Mutating an antibody Fv against a KTSC domain

The binder covered a surface made of helices, neighbouring loops and a few strand residues on a KTSC domain-containing protein from Paenibacillus allorhizosphaerae. All structures and binding effects described here were computed, not observed in experiments.

Target: MQMIPVSSANIHSIGYDQTLNKLYIQFHTGVTYIYFEVPSHVHVDLMRAGSIGGYHADFIKHNYRYQPA

Starting Fv: VH: QVQLVQSGGEVKKPGASVKVSCKASGYTVTKYSISWVRQAPGQGLEWMGWIFFFSGLTNYEQKFQGRVTMTTDTSTGTAYMELRSLTSDDTAVYYCARRAGDFTDADGSSFFGVWGQGTTVTVSS VL: DIQLTQSPDSLAVSLGERATINCKSSQSLFDSMSGQNDLAWYQQKPGQPPKLLIYWASNRVSGVPDRFSGSGSGTDFTLTISSLQAEDVAVYYCQQDDGSPLTFGGGTKVDIK

Modelled complex:
């Protein structure tokens, strides 16, 4: 699973495991979180959003279980 | 210029529905969400939900689930909020809003930098 | 839900004097993912939509006058207007986006004394 750098004030890089529906987000703080049961269409939206950090705040942060990686 | 222009005010009877439009322009609308916030007379602000313009993915505040439907029309750049089963408690100004993050360092936050002018909905018996 | 309690409900301040508005959160707004406090301040004048002034507790939006400043962390936050101008007469709201749903404070009306 590859982490892809993105342009965001909060988020450094994003990875997605399509087989397990796990979304990986590394923040500029250095912390990486794993989000569970994330559908592929949410990952597609996230990667196309004009504000990647904003999409995360709106649709991911409070909608999926997560833990530190 | 980033702009959100809303439909005009409406008067409704209890039990009716209202559908408010919000035309977005001046940016790539499909890359952003639109949020809906309302304000009852003399009261504070209440977040209702948001919709991602491209996909139509929604996230509604629990209080409104079952009564609200948010949609988008990507061909016209217009977002819609429909609220059903109106009561007098739904009398408010309804705003659409967009996040500020694309023109500041705050791109990871749901802070609203662009607002529509508001649509007054009056529900009277 | 995270409750935001603003104080005072209303405030009268002489032109050129300092206005201080408080916002208390029912839980910490520090977001360990971003390293920021997820609190914003808005100004709303009659008949107008709110205007974002401050984000992440202390960051001034471009174009907002230097007399507006935000401070605080965790549960206790302050908006300060260092020298009140006539055009600052408005209602001010705090807002959090750390927890779902988004919530706003009840507002503080600022008037000239």

Binder residues are marked HC (heavy chain) or LC (light chain), and unmarked residues belong to the target. Numbering runs sequentially along each chain, without an antibody numbering scheme. Each step mutated the parent, the best design so far, and was compared with it. Mutations were carried forward only where stated.

Step 1. HC D105G removed an aspartate in CDR-H3 that only grazed A9. Predicted binding was essentially unchanged. The glycine also grazed A9, suggesting that the acidic side chain had contributed little.

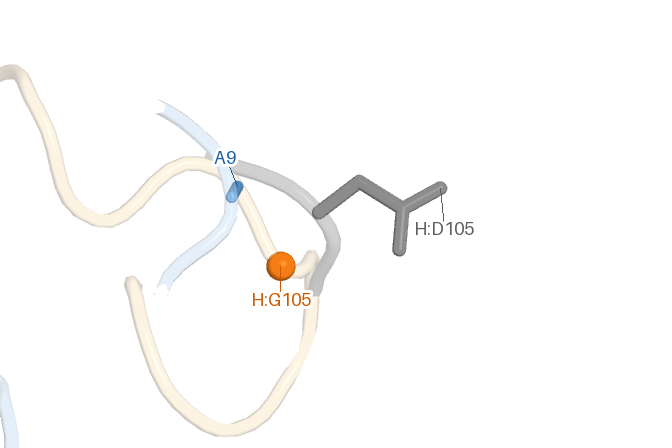
HC D105G near A9, with the old side chain gray, the new one orange and target residues blue. Throughout, dashed lines are the polar contacts of just the one model drawn; the text goes by what most predictions agree on, which may be fewer bonds.

Step 2. HC F52W enlarged a ring resting against D45, A49, Y55 and F59, while HC R99H replaced an arginine that contacted G54 and formed a salt bridge with D58. The pair was predicted to weaken binding. Tryptophan kept the same partners, but histidine only lay against G54. Losing the salt bridge was a plausible cause, although the larger ring could also have mattered.

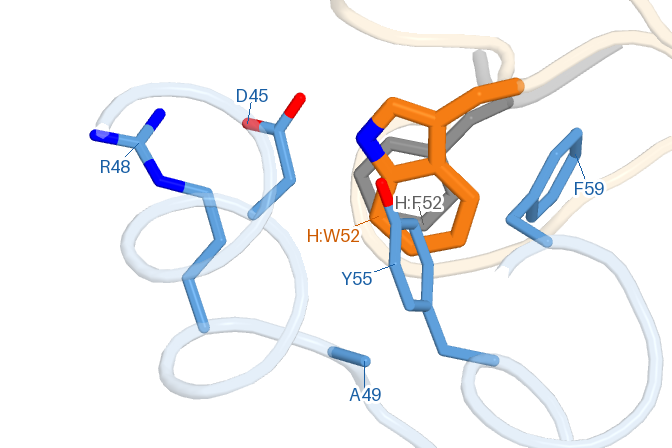
HC F52W with target D45, R48, A49, Y55 and F59.

Step 3. HC K31D reversed the charge of a residue that met G50, backbone to backbone, and HC L57N replaced a leucine lying against F59. By the model, this variant was less likely to bind. The aspartate gained a salt bridge with R48, but LC D98 lost one with K61. Asparagine still touched F59, though a polar amide probably suited that ring less well than leucine.

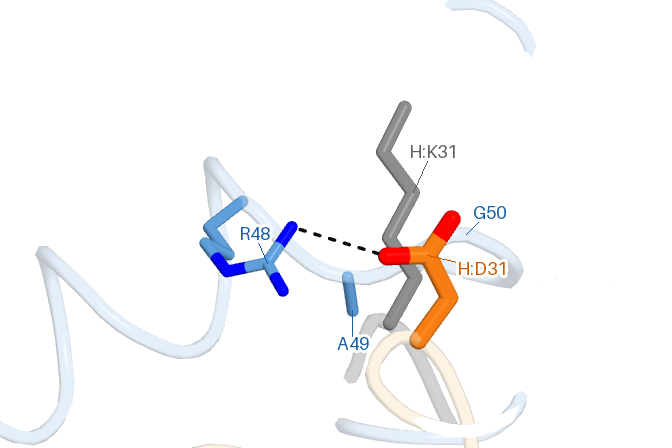
HC K31D with target R48, A49 and G50.

Step 4. LC D31L and LC D38Q neutralized two CDR-L1 aspartates, each salt-bridged to K61. Binding was predicted to weaken greatly. The variant had no reliable pose, so its contacts could not be read. The lysine probably needed negative charge nearby, but the two losses could not be weighed separately.

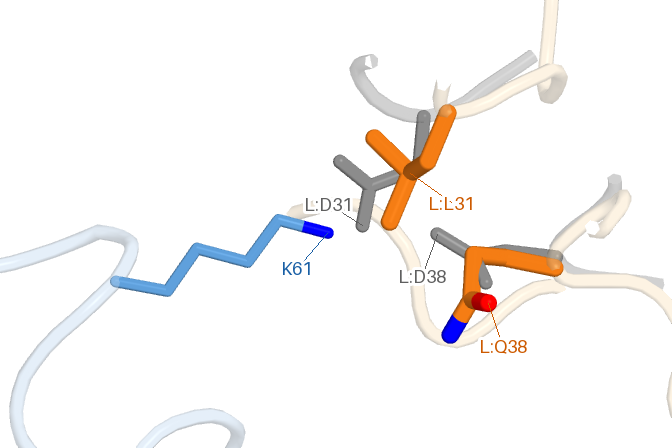
LC D31L and LC D38Q near target K61, with the variant laid onto the parent's pose.

Step 5. HC F103E put an acid in place of a CDR-H3 phenylalanine that had no lasting contact with the target. The variant was about as likely to bind as the parent, by the model. Glutamate found no steady partner either, which probably explained the tolerance.

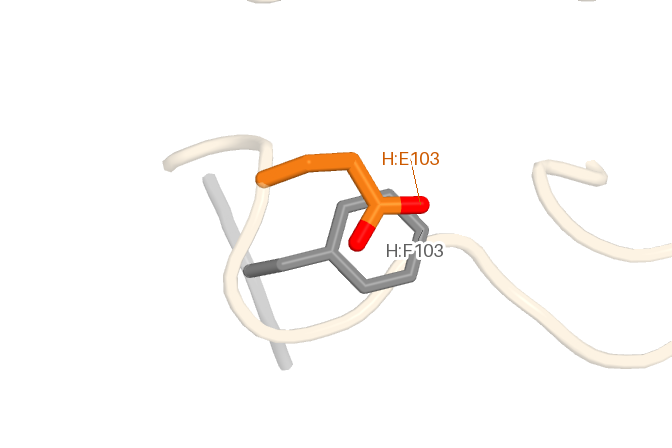
HC F103E, with no target residue close enough to draw.

Step 6. HC F103E was tried again, together with HC W50Q, whose tryptophan lay against D58 and F59 and hydrogen-bonded to the D58 backbone. The combination was predicted to strengthen binding and became the parent. Glutamine preserved those contacts, the glutamate remained unengaged, and LC M33 gained contact with Y35. Since HC F103E alone had been neutral, HC W50Q was the likelier source of the gain. A smaller polar group may have fitted better beside D58, though the contacts offered little explanation.

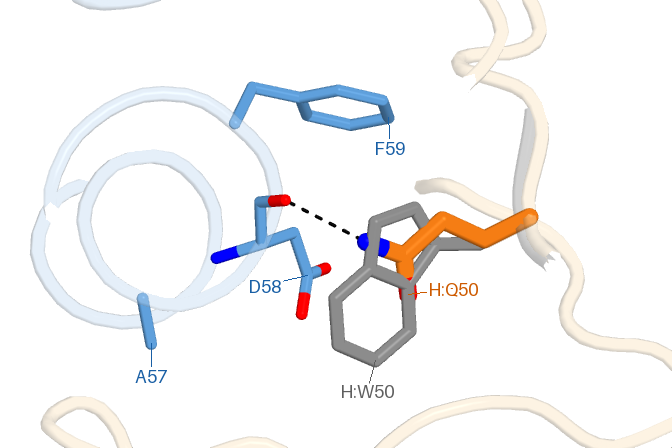
HC W50Q with target A57, D58 and F59.

Step 7. HC F54Y added a hydroxyl to a ring leaning on R48, and LC S32P removed a serine hydrogen-bonded to Y33. The model indicated no real change in binding. Tyrosine kept the R48 contact, while proline merely brushed T29 and Y33. The serine's bond seemed dispensable, unless the two effects cancelled.

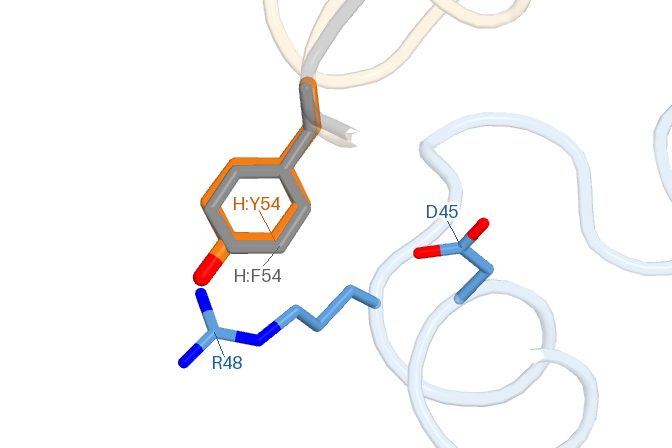
HC F54Y with target D45 and R48.

Step 8. HC S109E and HC S110D replaced two CDR-H3 serines, the first grazing A57 and the second hydrogen-bonded to D58. This variant was more likely to bind, by the model, and became the parent. HC E109 lay against S8, A9 and G53, hydrogen-bonding to S8 and the backbones of A9 and N10, while HC D110 bonded to N10. HC D107 gave up its bonds to S8 and A9, and HC E103 gained a backbone bond to G50. Carboxylates accept hydrogen bonds from hydroxyls and backbone amides, so the pair plausibly gripped this target loop better.

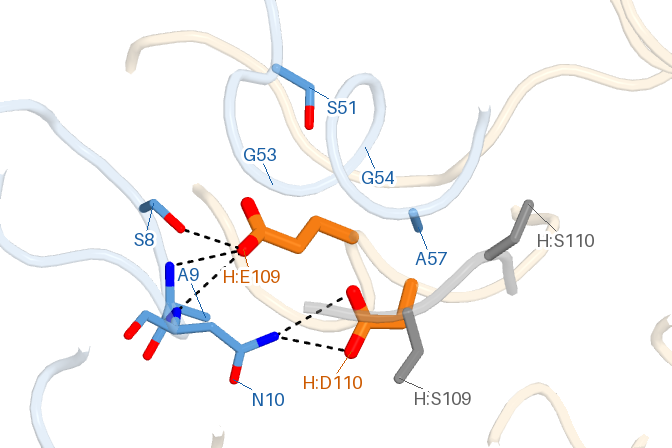
HC S109E and HC S110D with target S8, A9, N10, S51, G53, G54 and A57, the old binder laid onto the new pose.

Step 9. HC A106R enlarged an alanine nestled against S8 and A9, and LC S100Y enlarged a serine touching H62. Together they were predicted to weaken binding. Arginine added hydrogen bonds to S7 and the G50 backbone, and tyrosine added one to the D58 backbone. However, HC E103 left G50 and HC E109 no longer rested on S8, so the added bulk may have displaced better contacts.

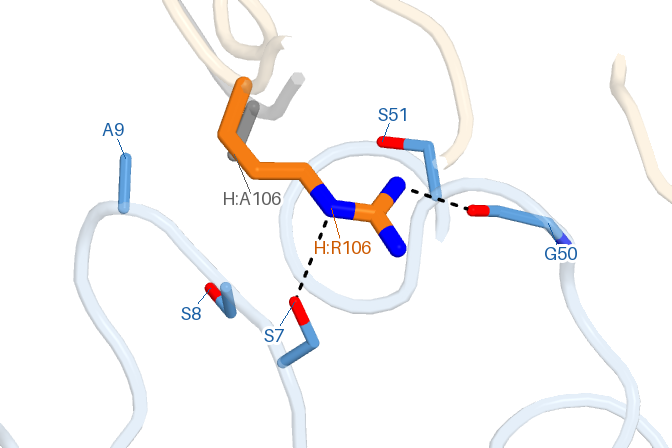
HC A106R with target S7, S8, A9, G50 and S51.

Step 10. HC S33L replaced a CDR-H1 serine hydrogen-bonded to D58. The mutant was far less likely to bind, by the model. Leucine pressed against Y55, D58 and F59 but could not form the bond, and several CDR-H3 contacts disappeared. A bulky nonpolar group probably crowded the site and deprived the carboxylate of a partner.

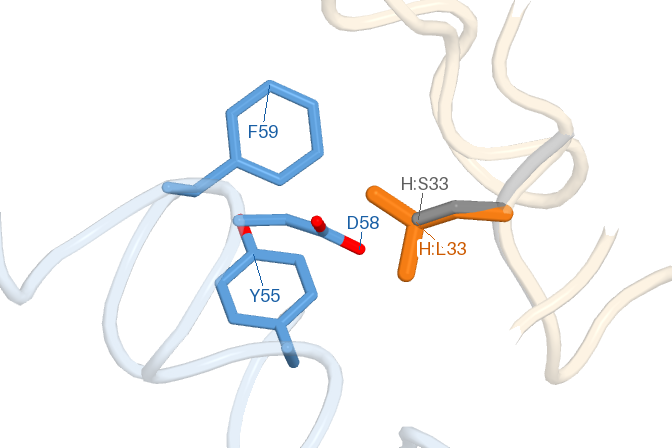
HC S33L with target Y55, D58 and F59.

Step 11. LC D38E lengthened an acid that was salt-bridged to K61. Predicted binding stayed about level. Glutamate only skimmed N10 and K61, so this particular bridge appeared expendable, perhaps because LC D31 remained and the local charge was preserved.

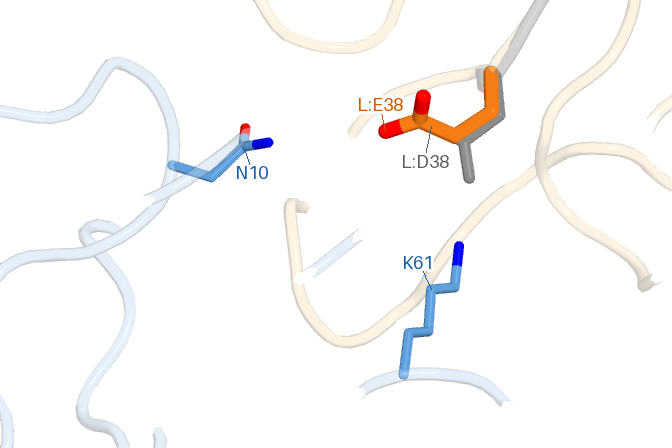
LC D38E with target N10 and K61.

Step 12. HC R99A truncated the arginine that lay along G54, A57 and D58 and paired with the D58 charge. HC G101A added a methyl to a glycine just within reach of S51. The model predicted weaker binding. Neither alanine held a steady contact, and HC D110 now sat close to D58. The arginine may have both anchored the loop and offset repulsion between these acids, although HC G101A could have shared the cost.

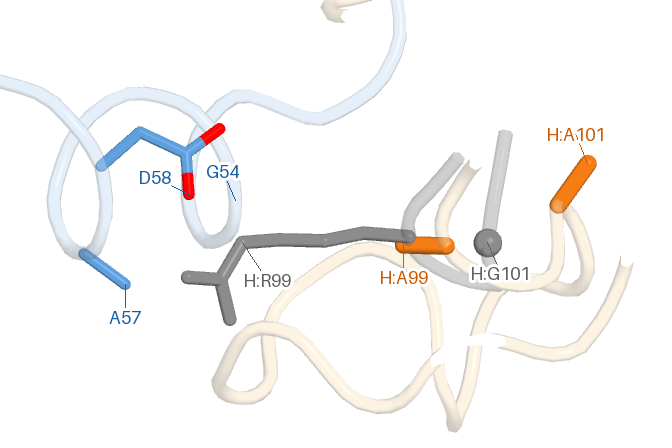
HC R99A and HC G101A with target G54, A57 and D58.

Step 13. LC Q36K changed a CDR-L1 glutamine that had no persistent target contact. It was predicted to strengthen binding and became the parent. Lysine hydrogen-bonded to N10 and the A9 backbone, and HC E109 gained another bond to N10, while LC W56 lost contact there. The long amine-tipped side chain probably supplied a donor that complemented the acids already holding this loop.

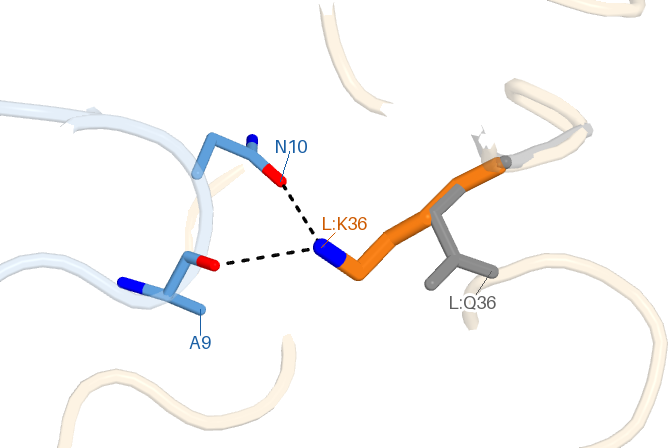
LC Q36K with target A9 and N10.

Step 14. HC R99Y exchanged the arginine spanning G54, A57 and D58 for an aromatic residue. By the model, binding became less likely. Tyrosine lay against G54 and D58 and hydrogen-bonded to D58, but offered no salt bridge. All three replacements tried here had lost that bridge, and this single mutation gave the clearest hint that positive charge mattered.

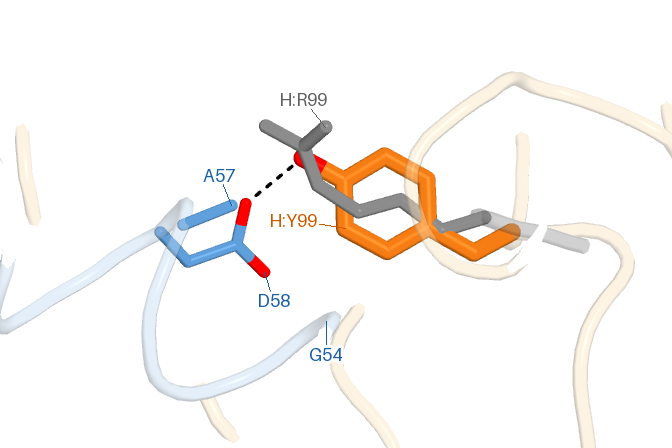
HC R99Y with target G54, A57 and D58.

Step 15. HC E109Q neutralized the glutamate bonded to S8, A9 and N10, while LC S32M replaced a serine at the fringe of T29, V31 and Y33. The pair was predicted to weaken binding. Methionine remained just as marginal, whereas glutamine lost the hydrogen bonds and only brushed A9 and S51. This suggested, without isolating it, that the loop preferred a carboxylate to an amide.

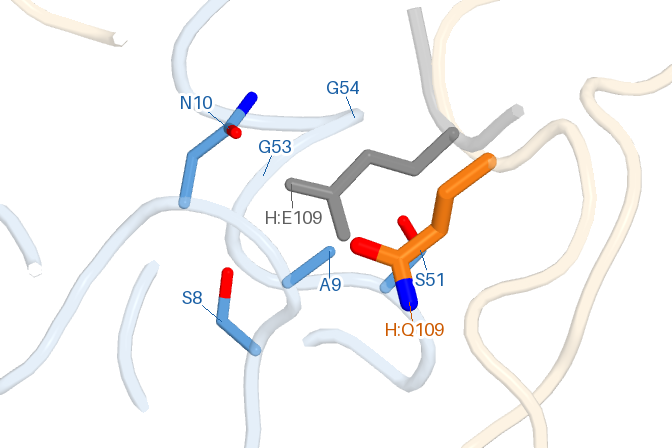
HC E109Q with target S8, A9, N10, S51, G53 and G54.

Step 16. HC F52G removed the ring seated against D45, A49, Y55 and F59. A large loss of binding was predicted. Glycine scarcely reached F59, and the hydrogen bonds from HC S55 to D45 and from HC Q50 to D58 vanished. The ring probably filled a largely hydrophobic patch and held its polar neighbours in place.

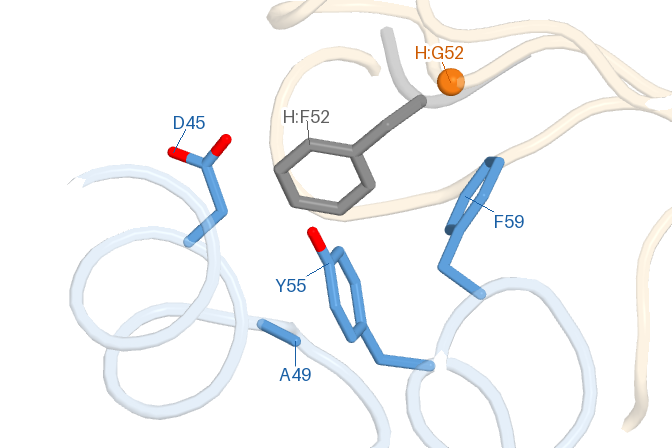
HC F52G with target D45, A49, Y55 and F59.

Step 17. HC E103Y replaced a glutamate whose backbone bonded to S7 and G50, and HC E109Y replaced the one gripping S8, A9 and N10. The double mutant was less likely to bind, by the model. The first tyrosine lay against S7, S8 and A9 and the second against A9, neither forming hydrogen bonds. Aromatic contact seemed a poor substitute on this polar loop.

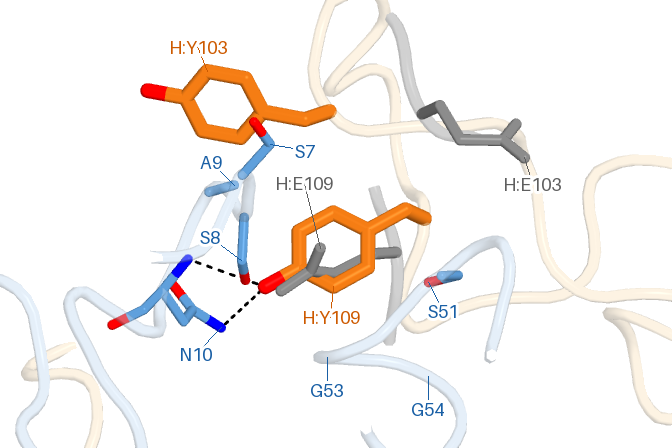
HC E109Y and HC E103Y with target S7, S8, A9, N10, S51, G53 and G54.

The best design came from step 13 and carried HC W50Q, HC F103E, HC S109E, HC S110D and LC Q36K. It had a confidently modelled interface and was predicted to bind far better than the starting Fv.

Final Fv: VH: QVQLVQSGGEVKKPGASVKVSCKASGYTVTKYSISWVRQAPGQGLEWMGQIFFFSGLTNYEQKFQGRVTMTTDTSTGTAYMELRSLTSDDTAVYYCARRAGDETDADGEDFFGVWGQGTTVTVSS VL: DIQLTQSPDSLAVSLGERATINCKSSQSLFDSMSGKNDLAWYQQKPGQPPKLLIYWASNRVSGVPDRFSGSGSGTDFTLTISSLQAEDVAVYYCQQDDGSPLTFGGGTKVDIK

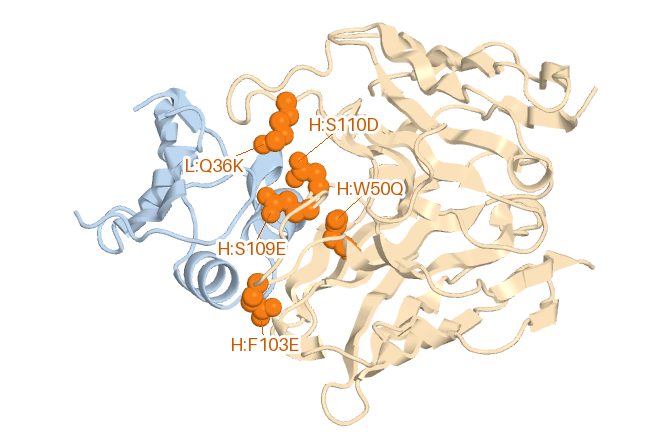
The final complex, with the target pale blue, the binder pale orange and side chains that differ from the start as orange spheres.

For this target, the predictions favored an aromatic ring, HC F52, on the patch around Y55 and F59. Beside it, D58 was best served by a small hydrogen-bonding HC S33, a positive HC R99 and, probably, glutamine at HC 50. The S8 to N10 loop favored the acidic pair HC E109 and HC D110, complemented by the donor LC K36. K61 appeared to need negative charge from LC D31 and LC D38, with either acid tolerated at LC 38.

The predictions argued against removing the HC F52 ring, putting nonpolar bulk at HC 33, or neutralizing HC R99 or both CDR-L1 acids. Paired mutations also cautioned against replacing HC E109 and against enlarging HC A106 and LC S100 together. New contacts did not by themselves improve predicted binding when established ones were lost in exchange.